# An antibody Fv against the transcriptional regulator YqjI

A tyrosine projects from a helix of YqjI, a transcriptional regulator from Eubacteriales, into the path of two antibody loops. Around it lie more tyrosines, a glutamate and a strand bearing an arginine. Every structure and binding effect described here is a computed prediction, and nothing has been measured.

Target sequence (possibly a single domain): MANRNLYRIEMLILKVLEEDDCYGYQLTQTIKEKTGGQIVLKEGTLYPVLYRLLDQGFITDRKELVGRRQTRVYYHLEPAGKEHLDKLIEDYYGLVDAIQCILGSR

Starting Fv: VH: QVQLVQSGAEVKKPGSSVKVSCKASGGTISEYGISWVRQAPGQGLEWMGGIFPIFDSTNYAQKFQGRVTITADESTSTAYMELSSLRSEDTAVYYCARQDAYLGVPTGFDIWGQGTMVTVSS VL: DIQMTQSPSTLSASVGDRVTITCRASQSILNMLAWYQQKPGKAPKLLIYKASSLQSGVPSRFSGSGSGTEFTLTISSLQPDDFATYYCQQYFSYPYTFGGGTKVEIK

Co-folded model of the target and the binder:
């Protein structure tokens, strides 16, 4: 019933990846830090979105061996993903502007 | 090699509680999900719930909500599952199982404990 | 809850046969599906994750395919060690759910 998703989660993920490749936990931490703790993506939300972005060709992944026994999977923004991000950002601000027409300034 | 070692078999009376432990040897649990899966005699596998400490995430199947508590002690690399108000239908083998979602791509359960038989009899 | 429907429930086969087991999800789970093998008295063993990725140490005669709602596990040439019960499992959303199992028996 309540619409908790004024924004699309993939927009936040793609925006973070625009700056640097990240592994899954790093994405959660970066978004949490940048939003002052207001947005915390848990694994049950994070990974289905990442898998959809992989399937759509908007991101790629790679394994990196860290030390002898740890493998990290880093995600990387592809050019098609950058185009999609730009569209998501445009749509978000378009929606915010439309809502402001009712709520008024500030 | 990481192994999950569970506590031993238990015989319980209806209405009591059981707490099963699952210790990771050769590794830590803080960066992994630990789920609990049970199997009644001659039946299939049933997910009860799980914990992902690094994500501060604990989830329960609705069937067990209110009766099951899953916790983790990172200092001992041990997860626990406590099931209360036991009934004869709770007689089953209880498995703990590990899932990676912190460092890699989420997988199914790549490492399983040996199982703990819990028998509930009047 | 996402229901996982597995078929057949029992399958009789001979060593050397090609065996195919199917699993159907009640809604799309993308490729977030795992296959397990379980022998009597033992814990399940992960065979396949991400619908088609072979777990380390699993023989190459095992393969998985599918995405969305329809998935298959294939054993290209059944070996004596492969007589067991097989389960599919979705890990797309909580609660995680398993298929009902497929028992592969010697003919």
């Amino acid at each position: 019933m309540a619409n908790r998703n004024l924004y699309r989660i993939e927009m936040l993920i793609l925006k973070v990846l625009e700056e640097d490749d990240c592994y899954g936990y790093q994405l959660t931490q970066t978004i949490k830090e940048k939003t002052g703790g207001q947005i915390v993506l848990k694994e049950g939300t994070l990974y289905p979105v990442l898998y959809r972005l992989l399937d759509q060709g908007f991101i790629t992944d790679r394994k990196e061996l860290v030390g002898r026994r740890q493998t990290r999977v880093y995600y990387h923004l592809e050019p098609a993903g950058k185009e999609h991000l730009d569209k998501l950002i445009e749509d978000y601000y378009g929606l915010v502007d439309a809502i402001q027409c009712i709520l008024g300034s500030r | 090699q990481v192994q999950l070692v569970q506590s031993g078999a238990e015989v319980k009376k209806p209405g009591s509680s059981v707490k099963v432990s699952c210790k990771a040897s050769g590794g830590t649990i803080s960066e992994y999900g630990i789920s609990w899966v049970r199997q009644a005699p001659g039946q299939g596998l049933e997910w009860m719930g799980g914990i992902f400490p690094i994500f501060d995430s604990t989830n329960y199947a609705q069937k067990f909500q209110g009766r099951v508590t899953i916790t983790a002690d990172e200092s001992t690399s041990t997860a626990y599952m406590e099931l209360s108000s036991l009934r004869s239908e709770d007689t089953a083998v209880y498995y703990c199982a590990r899932q990676d979602a912190y460092l890699g791509v989420p997988t199914g359960f790549d490492i399983w404990g040996q199982g703990t038989m819990v028998t509930v009899s009047s | 809850d996402i229901q996982m429907t597995q078929s057949p429930s029992t399958l009789s086969a001979s060593v050397g046969d090609r065996v195919t087991i199917t699993c159907r999800a009640s809604q799309s789970i993308l490729n977030m599906l795992a296959w397990y093998q379980q022998k009597p008295g033992k814990a399940p063993k992960l065979l396949i994750y991400k619908a088609s990725s072979l777990q380390s140490g699993v023989p190459s005669r095992f393969s998985g395919s599918g995405s969305g709602t329809e998935f298959t596990l294939t054993i290209s040439s059944l070996q004596p060690d492969d007589f067991a019960t097989y389960y599919c499992q979705q890990y797309f959303s909580y609660p995680y759910t398993f298929g009902g199992g497929t028992k592969v028996e010697i003919k």

Numbering runs sequentially along each chain, without an antibody numbering scheme. Heavy CDR-H2 meets target Y25, E43 and the central Y47, while CDR-H3 reaches from Y47 to the strand around R72. The light chain covers target P48 and Y51. This design is the first lead.

## 1. Heavy 57 and light 50

The outcome of S to Y at heavy position 57, with K to M at light position 50, is a predicted loss of binding. No reliable complex emerges. In the current lead, heavy S57 hydrogen-bonds to target E43 and light K50 rests against target Y51. A ring may not fit the serine's space, though either replacement could be responsible.

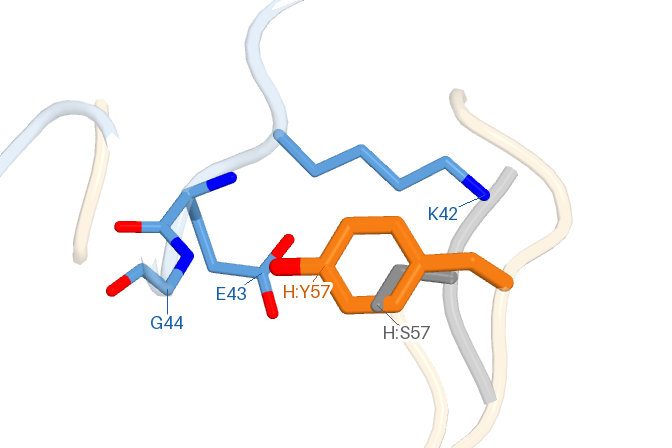
Heavy S to Y at position 57, overlaid on the earlier pose near target K42, E43 and G44, with the old side chain gray, the new one orange and the target blue. In every panel, a dashed line is a polar contact in that particular model; only those that persist from model to model count as bonds in the text.

## 2. Light 30

Predicted binding after L to I at light position 30 is about the same. This CDR-L1 side chain shifts from target Y51 to neighbouring R52, apparently trading one nonpolar contact for a similar one. The lead is unchanged.

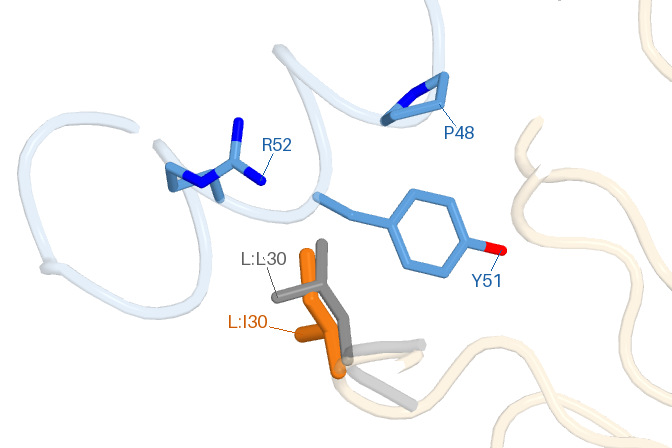
Light L to I at position 30, beside target P48, Y51 and R52.

## 3. Heavy 103

Relative to the current lead, L to K at heavy position 103 is predicted to bind better, and it is carried forward. Both CDR-H3 residues lie against target Q70 and R72 and form a backbone hydrogen bond with V73. Lysine's long methylene chain can stand in for leucine, but the unchanged contacts do not explain the gain.

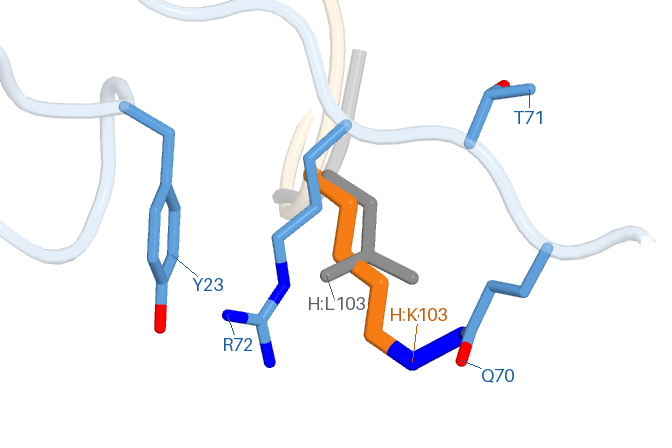
Heavy L to K at position 103, with target Y23, Q70, T71 and R72.

## 4. Heavy 59

The outcome of N to F at heavy position 59 is a large predicted loss. The CDR-H2 asparagine only grazes target E43, and with phenylalanine no dependable pose is found. A bulky nonpolar ring probably makes a poor neighbour for the carboxylate.

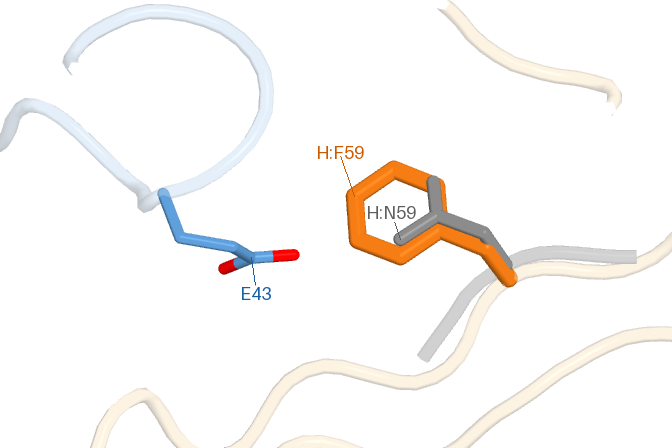
Heavy N to F at position 59, overlaid on the earlier pose beside target E43.

## 5. Light 92

Modelled binding after F to W at light position 92 is much weaker. The CDR-L3 tryptophan keeps phenylalanine's contact with target P48 and adds Y51, while light N31 loses Y51. The indole may crowd its neighbours, although this exchange hardly accounts for so large a loss.

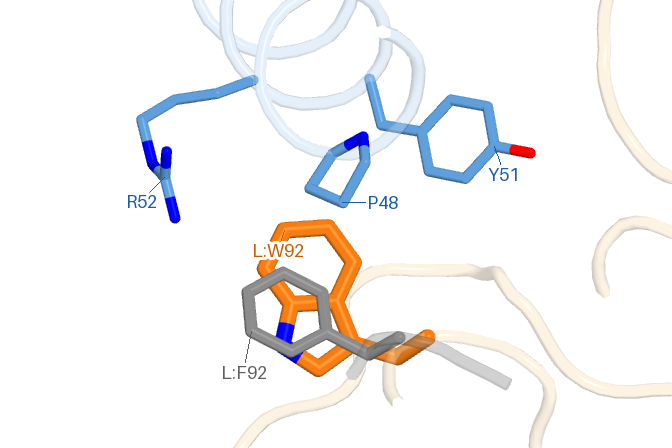
Light F to W at position 92, against target P48, Y51 and R52.

## 6. Heavy 56 and 102

Relative to the current lead, D to Q at heavy position 56 with Y to W at heavy position 102 is predicted to bind worse. Position 56 loses its backbone hydrogen bond to target K42. The tryptophan leaves target Y25, where the tyrosine rested, and merely brushes V73. Heavy F55 gains target L46 and Y47, but contacts with Q70, Y51 and P48 lapse elsewhere, suggesting a wider shift in fit.

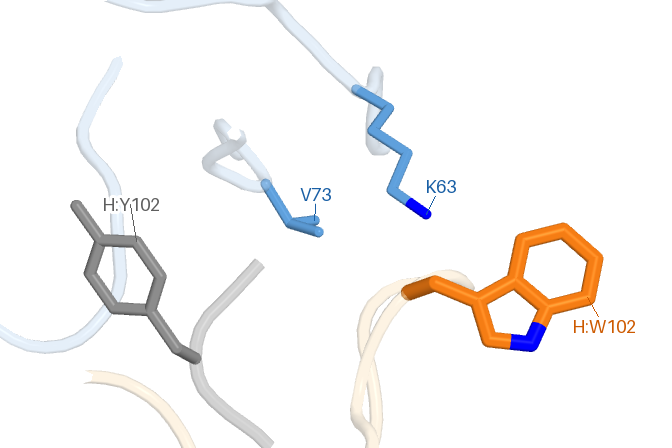
Heavy Y to W at position 102, near target K63 and V73, with the old binder overlaid on the new pose.

## 7. Heavy 55 and 102

The outcome of F to I at heavy position 55, with Y to W at heavy position 102, is a large predicted loss. The complex can no longer be placed with confidence. Both original rings touch target Y25, and heavy F55 also covers K42 and E43. Tryptophan kept a pose in variant 6, so suspicion falls on removing the ring at 55, though the accompanying replacements differ.

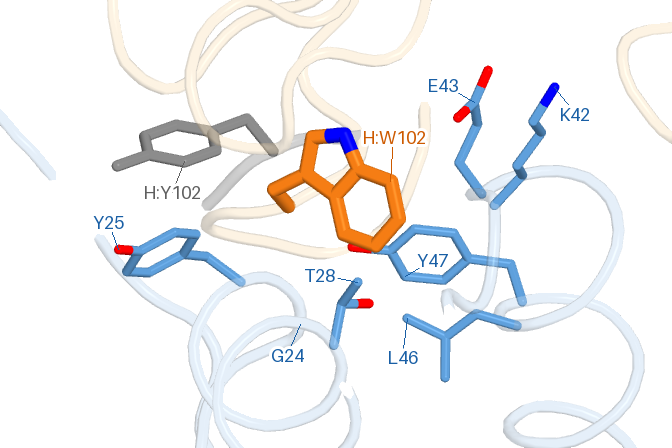
Heavy Y to W at position 102, with target residues including Y25, E43 and Y47.

## 8. Heavy 104 and light 49

Predicted binding after G to R at heavy position 104 and Y to L at light position 49 is much weaker, with no trustworthy pose. Heavy G104 skims target Y47 and V73, where arginine may lack room. Light Y49, a framework residue, has no lasting target contact but could support the loops. Their effects cannot be separated.

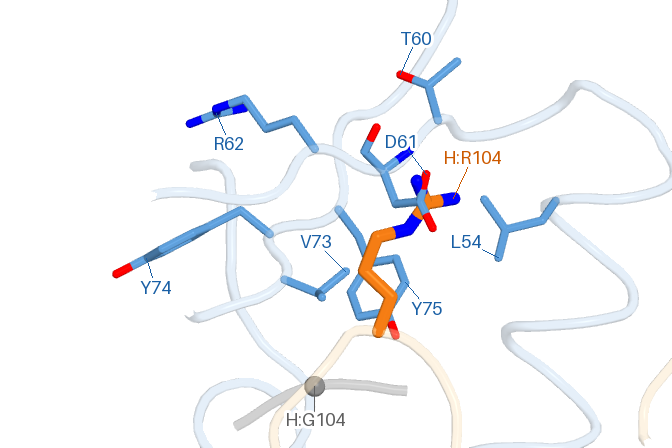
Heavy G to R at position 104, overlaid on the earlier pose near target L54, D61, V73 and Y75.

## 9. Light 30

Relative to the current lead, L to F at light position 30 is expected to bind worse. Leucine here touches target Y51 and R52, whereas phenylalanine moves out to R52 and D55. Light N31 and K50 also lose Y51. Despite new contacts with target T28 and E43 elsewhere, uncovering this tyrosine seems costly.

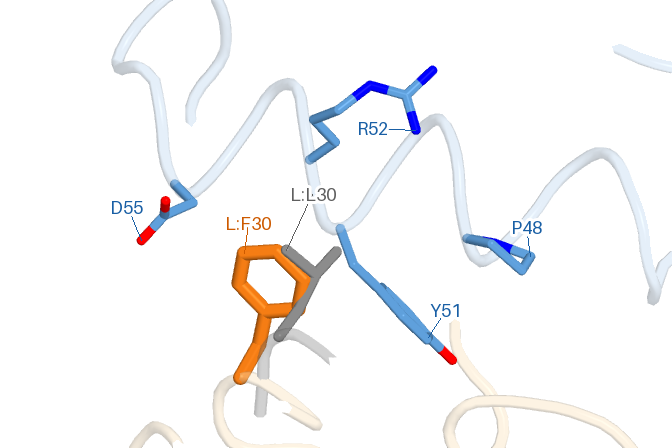
Light L to F at position 30, with target P48, Y51, R52 and D55.

## 10. Light 50

The outcome of K to R at light position 50 is no real change in predicted binding. This CDR-L2 residue gives up target Y51 for a salt bridge with D61. An exposed ion pair competes with water and may only repay the lost packing. The lead keeps lysine.

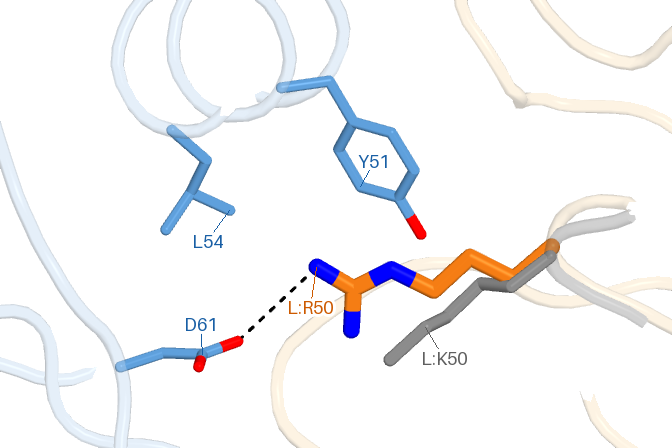
Light K to R at position 50, with target Y51, L54 and D61.

## 11. Heavy 31 and 57

Computed binding after E to I at heavy position 31 and S to W at heavy position 57 is much weaker, and the pose is unresolved. Heavy E31 in CDR-H1 has no persistent contact in the current lead, while S57 hydrogen-bonds to target E43. As in variant 1, a ring at 57 accompanies a loss. This suggests a need for a small polar residue, although neither variant isolates it.

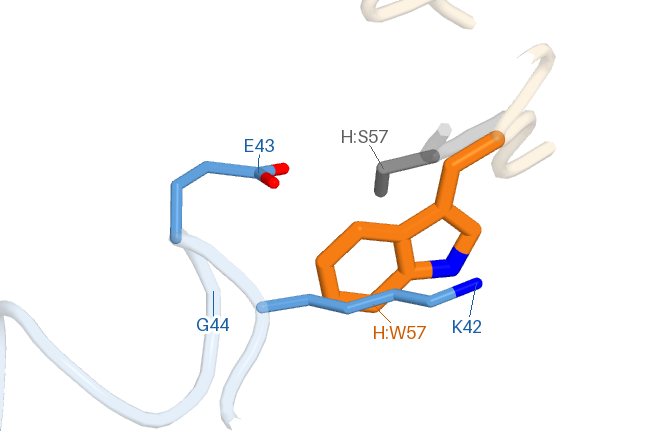
Heavy S to W at position 57, overlaid on the earlier pose near target K42, E43 and G44.

## 12. Heavy 55 and 104, light 92

Relative to the current lead, the combination of F to Y at heavy position 55, G to S at heavy position 104 and F to Y at light position 92 is predicted to bind better. All three are carried forward.

Heavy Y55 retains target Y25, K42 and E43 and adds T28. Heavy S104, like glycine, only skims target Y47 and V73. Light Y92 keeps target P48, reaches Y51 and hydrogen-bonds to R52, while light N31 and K50 lose Y51. Tryptophan at 92 also reached Y51, so the new hydrogen bond is the more plausible benefit, but the credit belongs to the set.

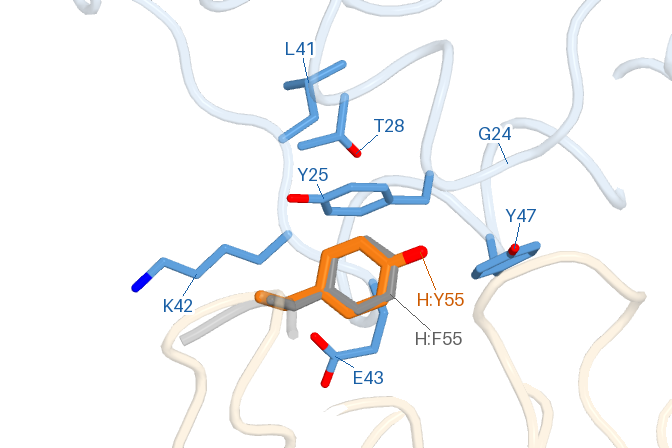
Heavy F to Y at position 55, among target Y25, T28, K42, E43 and Y47.

## 13. Heavy 56 and 102, light 30

The outcome of D to G at heavy position 56, Y to D at heavy position 102 and L to V at light position 30 is essentially unchanged predicted binding. Glycine preserves the bond to target K42, which uses the binder's backbone. Aspartate stays against target Y25, still bonds to its backbone and adds a hydrogen bond to Y47. Valine keeps target Y51 and D55 but loses R52. Polar bonds may offset the reduced bulk, and the lead stands.

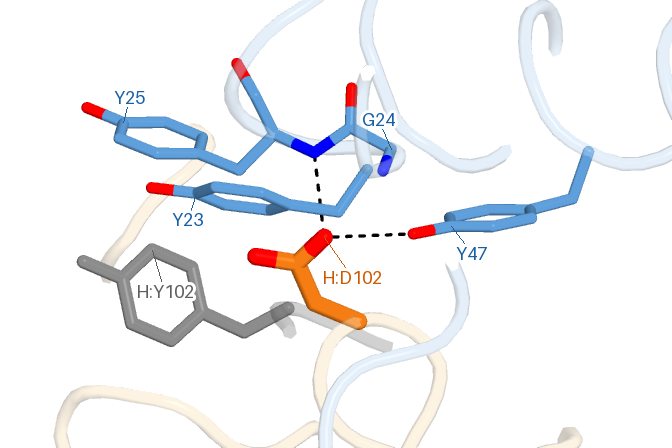
Heavy Y to D at position 102, with target Y23, G24, Y25 and Y47.

## 14. Heavy 55 and 102

Predicted binding after Y to A at heavy position 55 and Y to V at heavy position 102 is much weaker. No convincing complex forms once both rings leave target Y25. Alanine cannot span target Y25, T28, K42 and E43 as tyrosine does. Since variant 13 tolerates losing the ring at 102, position 55 is the likelier cause, though valine also lacks aspartate's polar group.

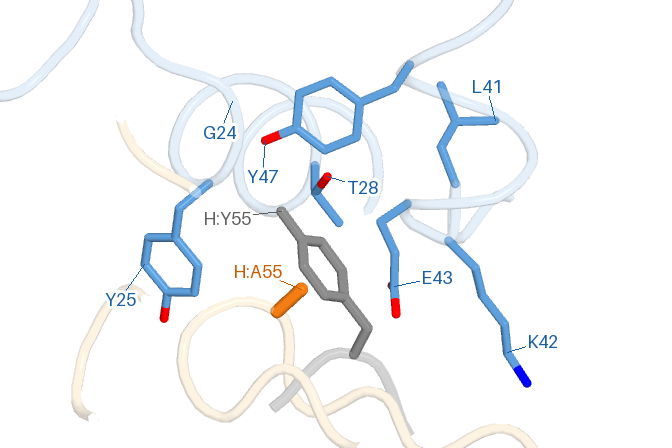
Heavy Y to A at position 55, among target Y25, T28, K42, E43 and Y47.

## 15. Heavy 101 and light 93

Relative to the current lead, A to K at heavy position 101 with S to I at light position 93 is predicted to bind better. The pair becomes the new lead.

Lysine in CDR-H3 loses alanine's backbone hydrogen bond to target Y47, but lies along that residue and forms a salt bridge with E43. Isoleucine meets target P48, where serine had no stable contact. Elsewhere, heavy E31 pairs with target R72 and heavy Y55 hydrogen-bonds to Y47, while contacts with K42 fade. Charge pairing and nonpolar packing may both contribute.

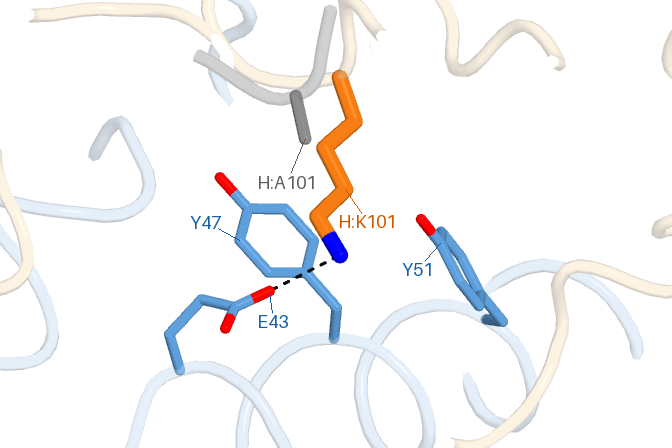
Heavy A to K at position 101, near target E43, Y47 and Y51, with the old binder overlaid on the new pose.

## 16. Heavy 55 and 104, light 31

The outcome of Y to F at heavy position 55, S to G at heavy position 104 and N to S at light position 31 is a predicted loss. Phenylalanine covers much the same surface but cannot keep tyrosine's hydrogen bonds to target Y47 and the Y25 backbone. Position 104 remains marginal, and light 31 has no regular contact either way. Heavy Y102 also loses target Y23 and R72. The missing hydroxyl at 55 is a plausible but unproven cause.

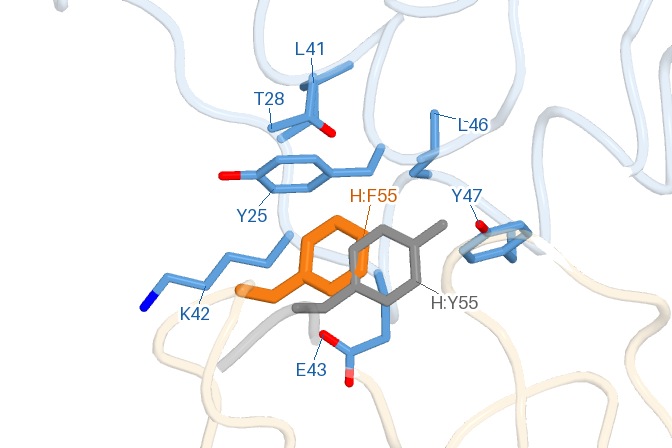
Heavy Y to F at position 55, with target Y25, T28, E43, L46 and Y47.

## 17. Light 30

Modelled binding after L to Q at light position 30 is much weaker, with no secure pose. Leucine lies across target Y51, R52 and D55. Although these residues have polar tips, their carbon surfaces apparently suit a compact hydrocarbon better than an amide, consistent with the tolerance of isoleucine and valine.

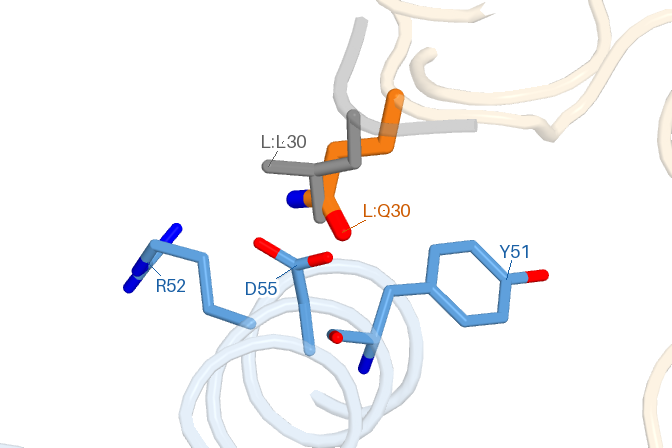
Light L to Q at position 30, beside target Y51, R52 and D55.

## 18. Heavy 55 and 103, light 94

Relative to the current lead, the combination of Y to K at heavy position 55, K to H at heavy position 103 and Y to L at light position 94 is predicted to bind worse. Lysine keeps none of tyrosine's contacts around target Y25 and Y47. Histidine retains a backbone hydrogen bond to target T71 but loses the bond to Q70. Leucine forfeits the hydrogen bond to target E43, and heavy S57 loses its own. Heavy Y102 moves from target Y23 and Y25 to E43, perhaps compensating in part.

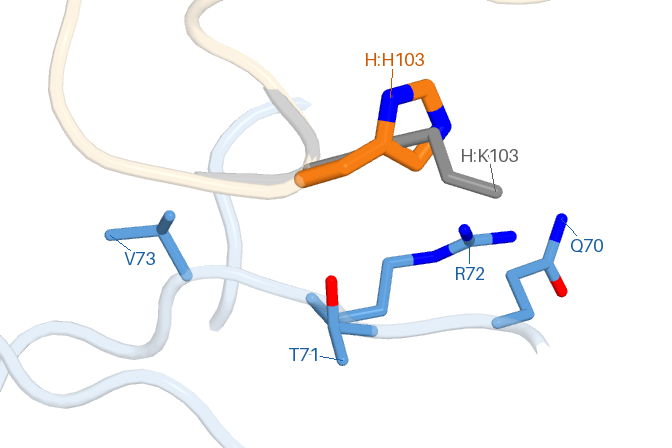
Heavy K to H at position 103, along target Q70, T71, R72 and V73.

## What YqjI asks of a binder

Variant 15 is the best design, with a confidently modelled interface and far stronger predicted binding than the start. It carries heavy Y55, K101, K103 and S104, and light Y92 and I93.

Final Fv: VH: QVQLVQSGAEVKKPGSSVKVSCKASGGTISEYGISWVRQAPGQGLEWMGGIFPIYDSTNYAQKFQGRVTITADESTSTAYMELSSLRSEDTAVYYCARQDKYKSVPTGFDIWGQGTMVTVSS VL: DIQMTQSPSTLSASVGDRVTITCRASQSILNMLAWYQQKPGKAPKLLIYKASSLQSGVPSRFSGSGSGTEFTLTISSLQPDDFATYYCQQYYIYPYTFGGGTKVEIK

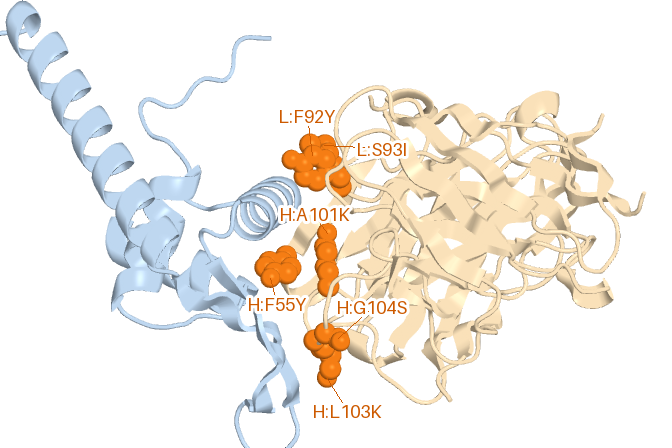
The whole final complex, with the target pale blue, the binder pale orange and side chains that differ from the start as orange spheres.

The predictions favor an aromatic residue at heavy 55, preferably tyrosine, to pack and hydrogen-bond between target Y25 and Y47. Around target E43 they favor polar partners: a small serine at heavy 57, lysine at heavy 101 and tyrosine at light 94. Along the target strand they favor lysine at heavy 103, the only gain traced to a single replacement, with a small residue at heavy 104. Heavy 102 appears to accept tyrosine or aspartate.

Over target P48, Y51 and R52, the predictions favor a compact aliphatic residue at light 30, tyrosine at light 92 and isoleucine at light 93. They disfavor phenylalanine or glutamine at light 30, tryptophan at light 92 and phenylalanine at heavy 59. On the less certain evidence of combined replacements, they also argue against rings at heavy 57, tryptophan at heavy 102, arginine at heavy 104 and any loss of the ring at heavy 55.